# Side-chain edits in a nanobody against a bacterial peptidyl-prolyl cis-trans isomerase

The target, a bacterial peptidyl-prolyl cis-trans isomerase: MSLRKTSFWLITLTLAAAIVAADDNPVVVVETNFGNIRIELLPSSSPISVANFLEYVKDGFYEGTIFHRVVKGTMIQGGGFTPGLQQKKAREPIKNEARNRVKNRKGTVAMARTSGINTATAQFFINTGDNREFDHKSMDLRKFGYTVFGKVIEGMDVVELIENIKTTKRNGMRNVPSVHVVIMTVRLVD

The starting nanobody, numbered sequentially rather than by an antibody scheme: QWQLVESGGGLVQAGGSLRLSCTASGFTLSNALVGWYRQTAGNEREWVAFITTEGKTVYADSVKGRFTISRDNAKNTVYLQMNSLKPEDTAVYYCAAQHVITLKTSWGQGTPVTVSS

A model of the two together, with the target as the first chain:
């Protein structure tokens, strides 16, 4: 009388301890008619601002916008206006993250906004100087500051070329570059 | 002397097509950002499209999928192919060239386009 052997496959669940390497920060390339600007985004410091910026990038929102405001020694600002100086319709405003205390220094990228603290949408600026007056100092409206969400890692020569373009007044706006600086695309690298 | 001349404008039925040309003399378009703009009476000039020296293109939302900008550097010419034309596309069309080194901008005198319903 032979006993039937039943073989069951033992499913061994080996939980390999994955070494979670810290992900590199996202990098975008802002391609302009003056050259390319590589920006490392800072999601650990400015998660809301980085996520918001990347949604505009994913949507192609920045394509055909310009750097419309240049203040030599201070910053270049763009990402909201067409070459005809028509403002593109943006998403809802985001919370201001300037309390993260990342400083507005030359080469950092920050969210532009109106006078209200939580009014940033699509527009951003690149600091061309050490702009301590833009740093968070207090909860007061005039001292709340601007969220830094990125830094230029390549192409500061392009930023400085744009900074030095002659400016003019157009459509009631001051500090408008006299020639168009067009954002052809913003693309995520990796 | 630096000149841009637009051509190819005219009267066309809605749904039709036109091809505008912008030809430069006295300078080379291969070193310029070239754009098309349009203007209706009483309004500010509206941007339509750009093409870079490398041939990258960008379009206004109102014309995407209907208009195509291209360049032929051998003919020193930039084209705007306008398809599926609408009465709202009626305007005077201007080309503009922004030289990438000198940063000078040259404008054409414009070519009128009328799209009848």
């Amino acid at each position: 009388m032979s006993l039937r052997k039943t073989s069951f496959w033992l499913i061994t669940l080996t939980l390999a301890a994955a070494i979670v390497a810290a992900d590199d920060n996202p990098v975008v390339v802002v391609e302009t008619n003056f050259g390319n600007i590589r920006i490392e985004l800072l999601p650990s410091s400015s998660p809301i601002s980085v996520a918001n910026f990347l949604e505009y990038v994913k949507d192609g929102f920045y394509e055909g916008t310009i750097f419309h405001r240049v203040v030599k020694g201070t910053m270049i600002q763009g990402g909201g206006f067409t070459p005809g100086l028509q403002q593109k319709k943006a998403r809802e405003p985001i919370k201001n993250e300037a309390r993260n205390r990342v400083k507005n220094r030359k080469g950092t990228v920050a969210m532009a906004r109106t006078s209200g603290i939580n009014t940033a949408t699509a527009q951003f600026f690149i600091n061309t100087g050490d702009n301590r007056e833009f740093d968070h100092k207090s909860m007061d409206l005039r001292k709340f500051g601007y969220t830094v969400f990125g830094k230029v890692i390549e192409g500061m020569d392009v930023v400085e070329l744009i900074e030095n373009i002659k400016t003019t007044k157009r459509n009631g706006m001051r500090n408008v570059p006299s020639v168009h600086v067009v954002i052809m695309t913003v693309r995520l690298v990796d | 002397q630096w000149q841009l001349v637009e051509s190819g404008g005219g009267l066309v039925q809605a749904g039709g097509s036109l091809r505008l040309s912008c030809t430069a003399s006295g300078f080379t378009l291969s070193n310029a950002l070239v754009g098309w703009y349009r203007q209706t009476a009483g309004n500010e000039r509206e941007w339509v499209a750009f093409i870079t020296t490398e041939g990258k293109t960008v379009y206004a939302d109102s014309v995407k999928g209907r208009f195509t900008i291209s360049r032929d550097n051998a003919k020193n010419t930039v084209y705007l192919q306008m398809n599926s034309l609408k009465p709202e596309d009626t305007a005077v069309y201007y080309c503009a060239a922004q030289h990438v080194i000198t940063l000078k901008t040259s404008w054409g005198q414009g070519t009128p386009v009328t799209v009848s319903s």

Every structure and every effect on binding described here was computed from a predicted model of the interface, and none was measured.

## K56Y

With K56Y present, the binder's hold on the target was predicted to loosen greatly compared with the starting design, which served as the first parent. Lys56, in the binder's CDR2, had formed a salt bridge with Glu31 on a strand of the target. With tyrosine there, the nanobody could not be placed reliably.

Tyrosine is neutral and carries a rigid ring, so the lost charge pairing was a likely cause, perhaps along with the added bulk. Lys56 was kept.

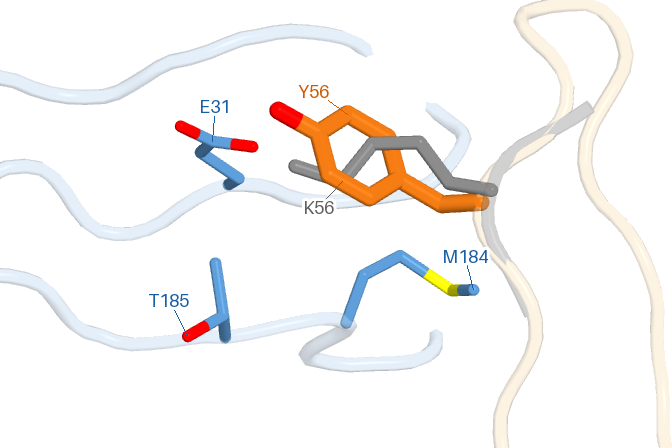
K56Y laid onto the parent's pose, with the old side chain in gray, the new one in orange, and target residues Glu31, Met184 and Thr185 in blue. Dashes in these pictures mark polar contacts in a single prediction; the text follows the consensus of the predictions, so the two can differ.

## V58Y

V58Y was predicted to make the binder far less potent than the parent at binding the target. Val58, also in CDR2, had rested against the target's Glu63 and Met184, whereas the tyrosine variant had no dependable binding pose. Valine is compact, and a long aromatic side chain may not have fitted in the same space. The edit was dropped.

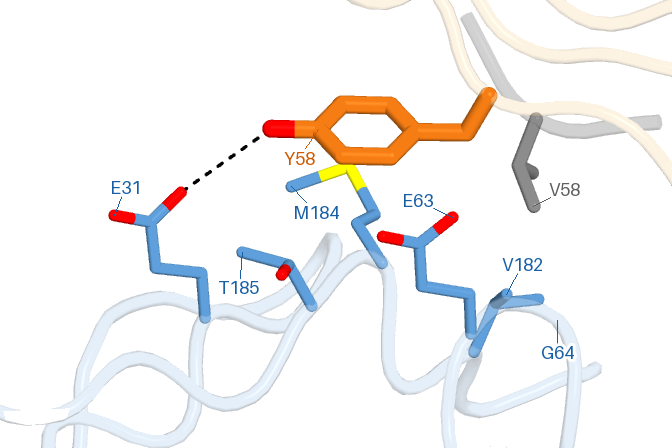
V58Y, with target residues including Glu63, Gly64, Val182 and Met184.

## V58F

With V58F, predicted binding went down. Phenylalanine replaced the valine that had lain against the target's Glu63 and Met184, and again the modelled complex was too uncertain to show new contacts.

Phenylalanine is tyrosine without the hydroxyl. The penalty was milder but still plain, which suggested that the ring itself suited this position poorly. The parent stayed as it was.

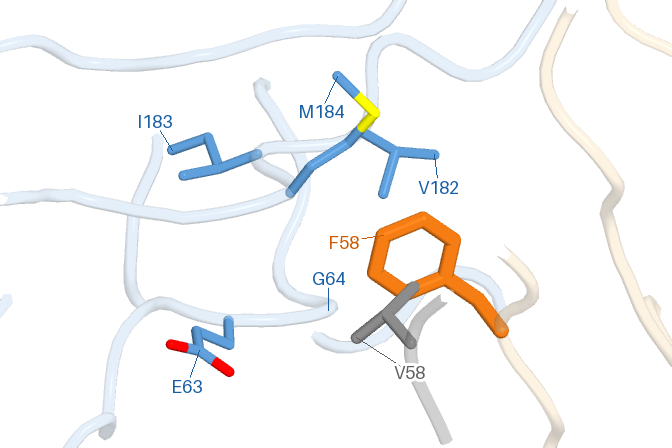
V58F, with target residues including Glu63, Gly64 and Met184.

## V100I

According to the model, binding after V100I moved upward relative to the parent. Neither the old valine nor the new isoleucine at this CDR3 position touched the target consistently, so the contacts did not explain the gain.

Isoleucine keeps valine's branched, nonpolar character and adds one carbon, which might have altered how the loop settled. The edit was carried forward, and this variant became the parent.

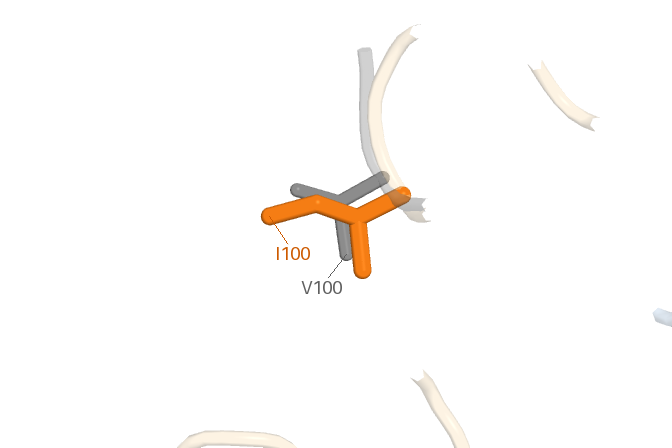
V100I in the binder, with no target residue near enough to be drawn.

## V58N

Against the target, the V58N variant was predicted to perform far worse than the parent. In this parent, the binder's Val58 sat against the target's Gly64 and Met184, and with asparagine no trustworthy pose emerged.

Asparagine is close to valine in size, so bulk alone was unlikely to account for every loss at this position. Its amide probably paid a price for leaving water to sit beside a nonpolar methionine. Val58 was retained.

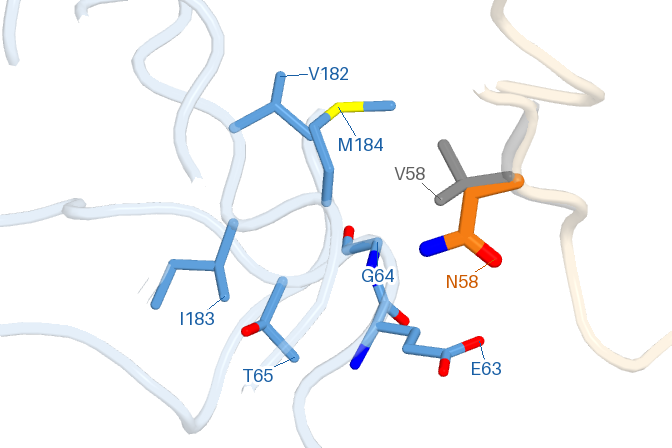
V58N laid onto the parent's pose, with target residues including Glu63, Gly64, Thr65 and Met184.

## V58E

Judged against the parent, the V58E variant's modelled hold on the target was much looser. Valine's packing against the target's Gly64 and Met184 gave way to a complex with no reliable arrangement.

Glutamate would have brought a negative charge onto that patch, close to the target's Glu63, so both burial of the charge and repulsion were plausible costs. Aromatic, polar and acidic replacements had all fared worse, pointing to a preference for a small hydrophobic side chain. The edit was discarded.

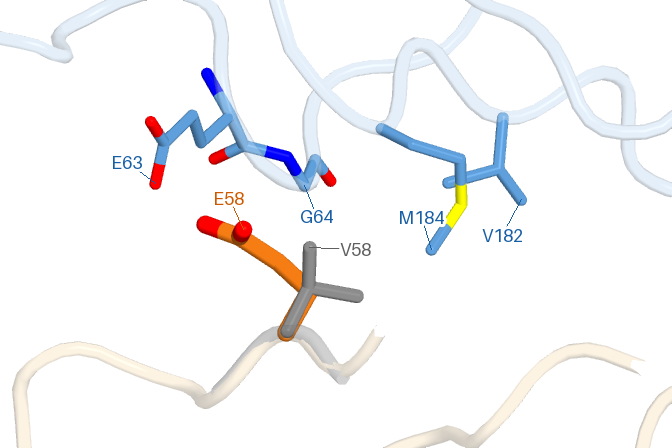
V58E laid onto the parent's pose, with target residues Glu63, Gly64, Val182 and Met184.

## L33Y

Once L33Y was present, the binder's computed hold on the target loosened. Leu33, in CDR1, had only grazed the target's Asn33 and Val182. The new tyrosine lay against Asn33, and elsewhere the binder's framework residue Tyr37 gained packing against the target's His180.

These added contacts did not account for the decline, a reminder that touching more of the target need not improve a design. Leu33 stayed.

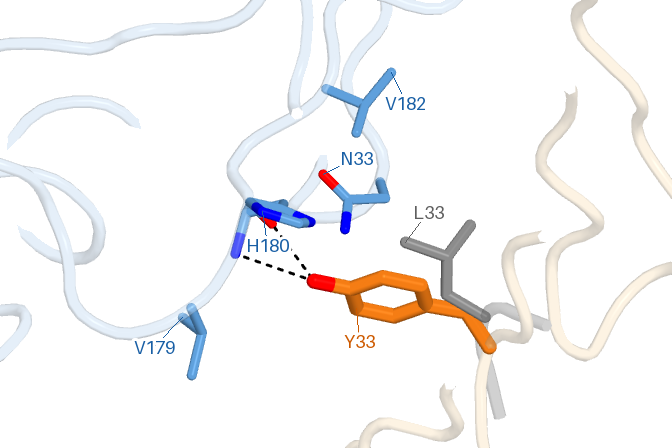
L33Y, with target residues Asn33, Val179, His180 and Val182.

## F50W

F50W left the binder far less potent than the parent in predicted binding. Phe50, in CDR2, had nestled against Pro83, His180 and Val182, all in loops of the target. The tryptophan variant could not be positioned with any certainty.

The edit kept an aromatic side chain but enlarged it to a double ring. A site bounded by several target residues may have had no room for that extra width. Phe50 was kept.

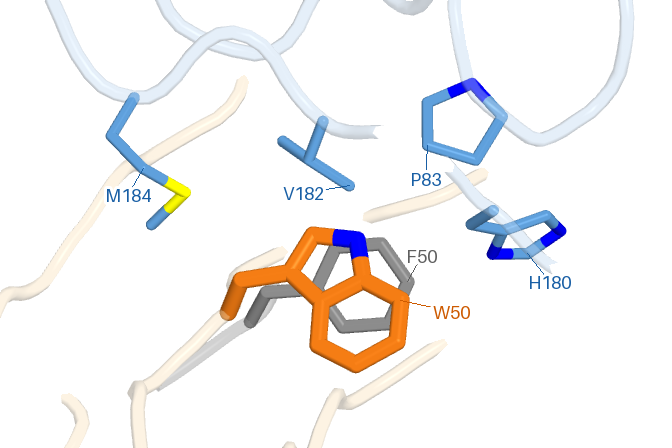
F50W, with target residues Pro83, His180, Val182 and Met184.

## Q98T

With Q98T, computed binding went down sharply. Gln98, in CDR3, had leaned on the target's Val179 and formed a hydrogen bond to the backbone of His180. With threonine, the model found no convincing pose.

Threonine can also form hydrogen bonds, but it is shorter and branches close to the main chain. It probably could not reach the target's backbone as glutamine had. The edit was not carried forward.

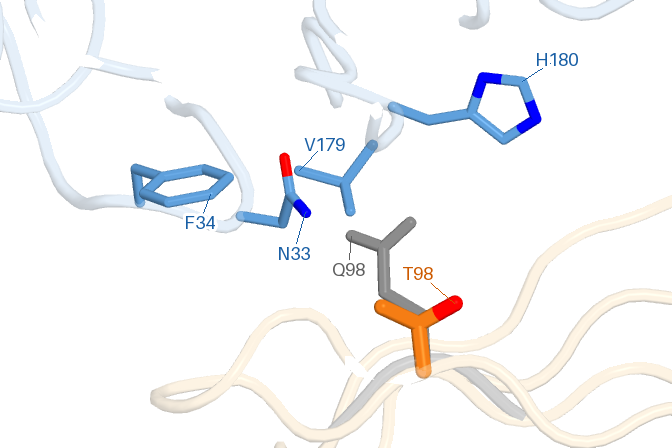
Q98T laid onto the parent's pose, with target residues Asn33, Phe34, Val179 and His180.

## F50M

In the model, binding after F50M moved downward relative to the parent. The binder's Met50 still touched the target's His180 and Val182, but it lacked the contact that phenylalanine had made with Pro83.

Aromatic faces pack well against proline rings, and a flexible methionine was probably an incomplete substitute. Together with F50W, this suggested a site best filled by a single flat ring. The parent was unchanged.

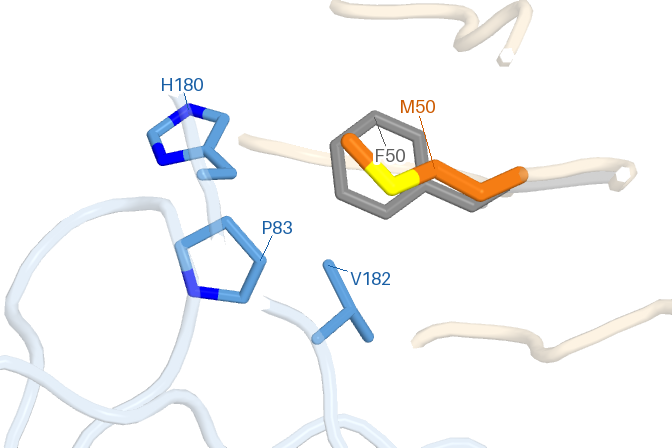
F50M, with target residues Pro83, His180 and Val182.

## Q98E

The Q98E variant was predicted to perform better against the target than the parent. The binder's Glu98 preserved glutamine's contact with the target's Val179 and its hydrogen bond to the His180 backbone. It also packed against His180 and formed a hydrogen bond to that residue's side chain.

Glutamate has the reach of glutamine, which threonine lacked, and its carboxylate is a strong hydrogen-bond acceptor. That combination plausibly suited the donors on the histidine's backbone and ring. The edit was kept, making Q98E/V100I the parent.

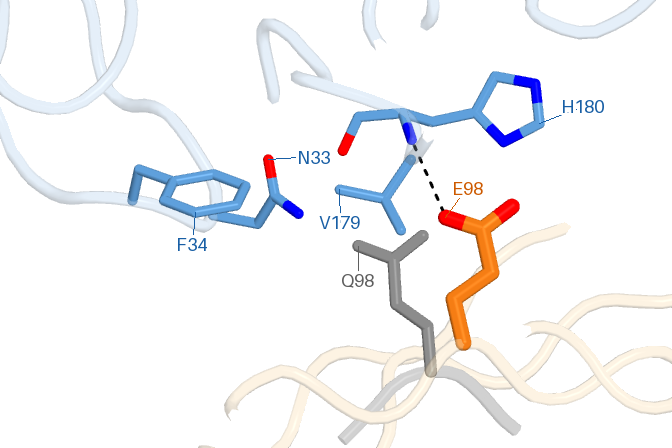
Q98E, with target residues Asn33, Phe34, Val179 and His180.

## T105V

Compared with the parent, the T105V variant's predicted hold was neither clearly firmer nor clearly looser. Thr105, in CDR3, had only brushed the target's Ser178 and Val179, and valine did the same.

The two side chains have nearly the same shape, differing by a hydroxyl versus a methyl group. At the edge of the interface, that difference seemed to matter little. The parent kept Thr105.

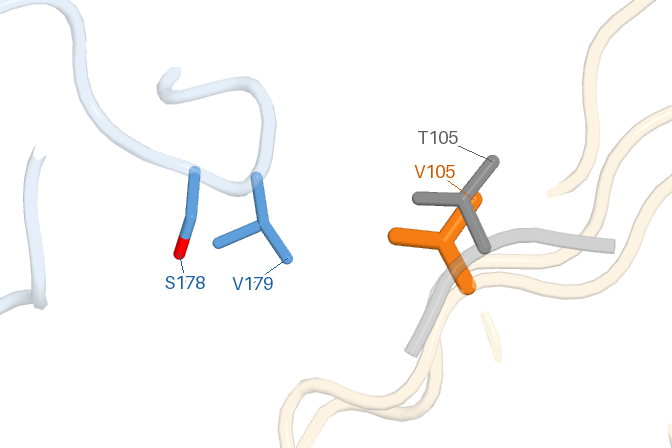
T105V, with target residues Ser178 and Val179.

## T52S

With T52S in place, the binder's hold on the target was expected to tighten. Serine at this CDR2 position lay against the target's Met184, as threonine had, and the binder's Lys56 now packed against Met184 as well.

Removing threonine's methyl group may have let the loop settle more closely around the methionine. On that reading, the benefit came through a neighbour of the edited residue. The edit was carried forward, and T52S/Q98E/V100I became the parent.

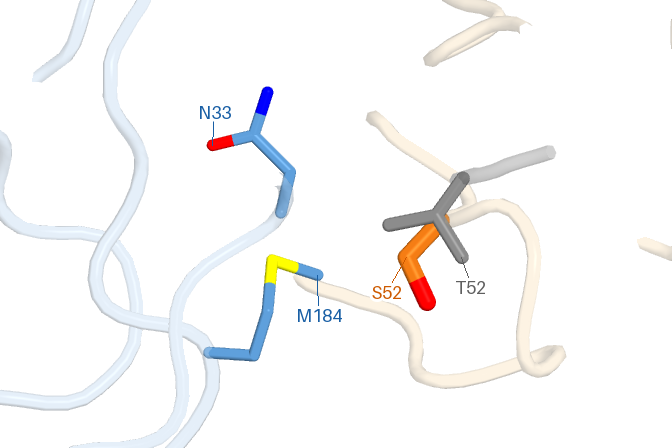
T52S, with target residues Asn33 and Met184.

## S52V

S52V was predicted to render the binder less potent than the parent. Valine still touched the target's Met184, but the contacts around it shifted. The binder's Lys56 lost its salt bridge with the target's Glu31, and the binder's Val58 came away from Met184. In CDR1, Leu33 traded the target's Asn33 for Val182.

Valine is branched like threonine and lacks a hydroxyl. Serine outranked both, which suggested that branching here hindered the fit of nearby residues, though the hydroxyl may also have mattered. Ser52 was retained.

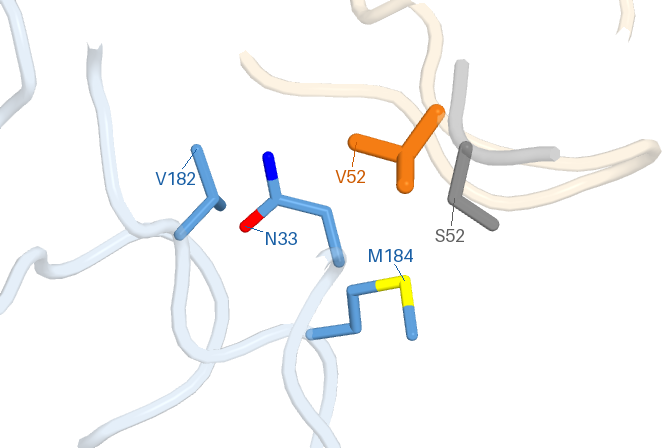
S52V, with target residues Asn33, Val182 and Met184.

## L33Y on the T52S/Q98E/V100I parent

With L33Y on this parent, predicted binding went down steeply. The binder's Leu33 had rested against the target's Asn33, and tyrosine kept that contact while adding a hydrogen bond to the Asn33 backbone. In the binder's framework, Tyr37 gained packing and a hydrogen bond with the target's His180, and Glu44 came against the target's Asn171.

However, the binder's Phe50 lost contact with His180, and its Glu98 lost contact with the target's Val179. The larger ring may have shifted the nanobody toward framework contacts at the expense of more valuable CDR contacts. Tyrosine had fared worse than leucine on both parents, and the edit was dropped.

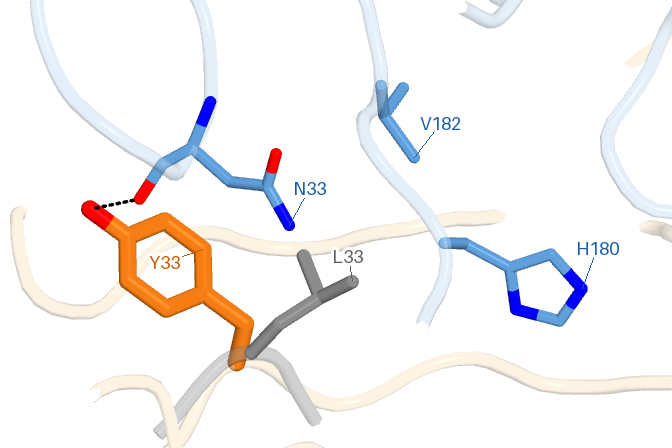
L33Y, with target residues Asn33, His180 and Val182.

## The final design: T52S/Q98E/V100I

The best design overall carried T52S/Q98E/V100I. Its predicted binding was far better than that of the starting nanobody, and its interface was modelled with confidence.

Its sequence: QWQLVESGGGLVQAGGSLRLSCTASGFTLSNALVGWYRQTAGNEREWVAFISTEGKTVYADSVKGRFTISRDNAKNTVYLQMNSLKPEDTAVYYCAAEHIITLKTSWGQGTPVTVSS

In this complex, the binder's Ile100 lay against the target's Phe34. That contact had not been steady when V100I was introduced, so it offered only a tentative explanation for the earlier gain.

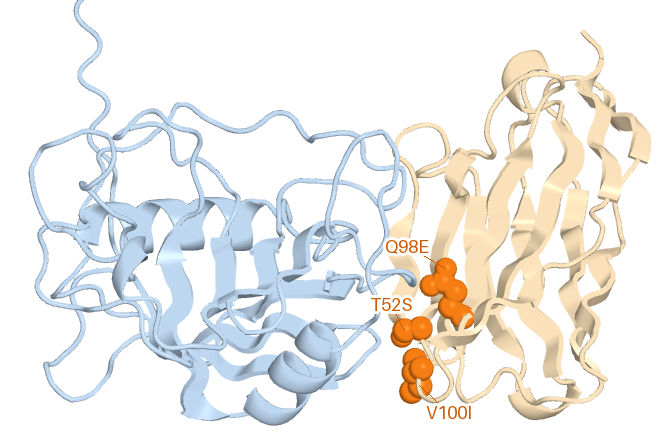
The whole final complex, with the target in pale blue, the binder in pale orange, and the side chains changed by T52S/Q98E/V100I as orange spheres.

## What this target wants from a binder

Around the target's Met184, the predictions favored compact CDR2 side chains: a small, unbranched serine at position 52 and a hydrophobic valine at 58, which also met the target's Glu63 and Gly64. Beside them, they favored a positively charged lysine at 56 to pair with the target's Glu31, and a phenylalanine at 50 to span the target's Pro83, His180 and Val182.

In CDR3, they favored glutamate at 98, an acceptor long enough to reach both the backbone and the ring of the target's His180. The binder's aliphatic Ile100 and Leu103 covered the target's Phe34, while its Leu33 met the target's Asn33 and its framework Trp47 met the target's Pro83. Trp47 and Leu103 were never varied, so the case for them rested on contacts alone. Binder position 105 accepted threonine and valine about equally.

The choices to avoid in the binder, as far as the predictions went, were tyrosine at 33 or 56, tryptophan or methionine at 50, a branched side chain at 52, an aromatic, polar or acidic one at 58, and a short one such as threonine at 98. Overall, they favored small changes in shape or charge that left the central contacts intact.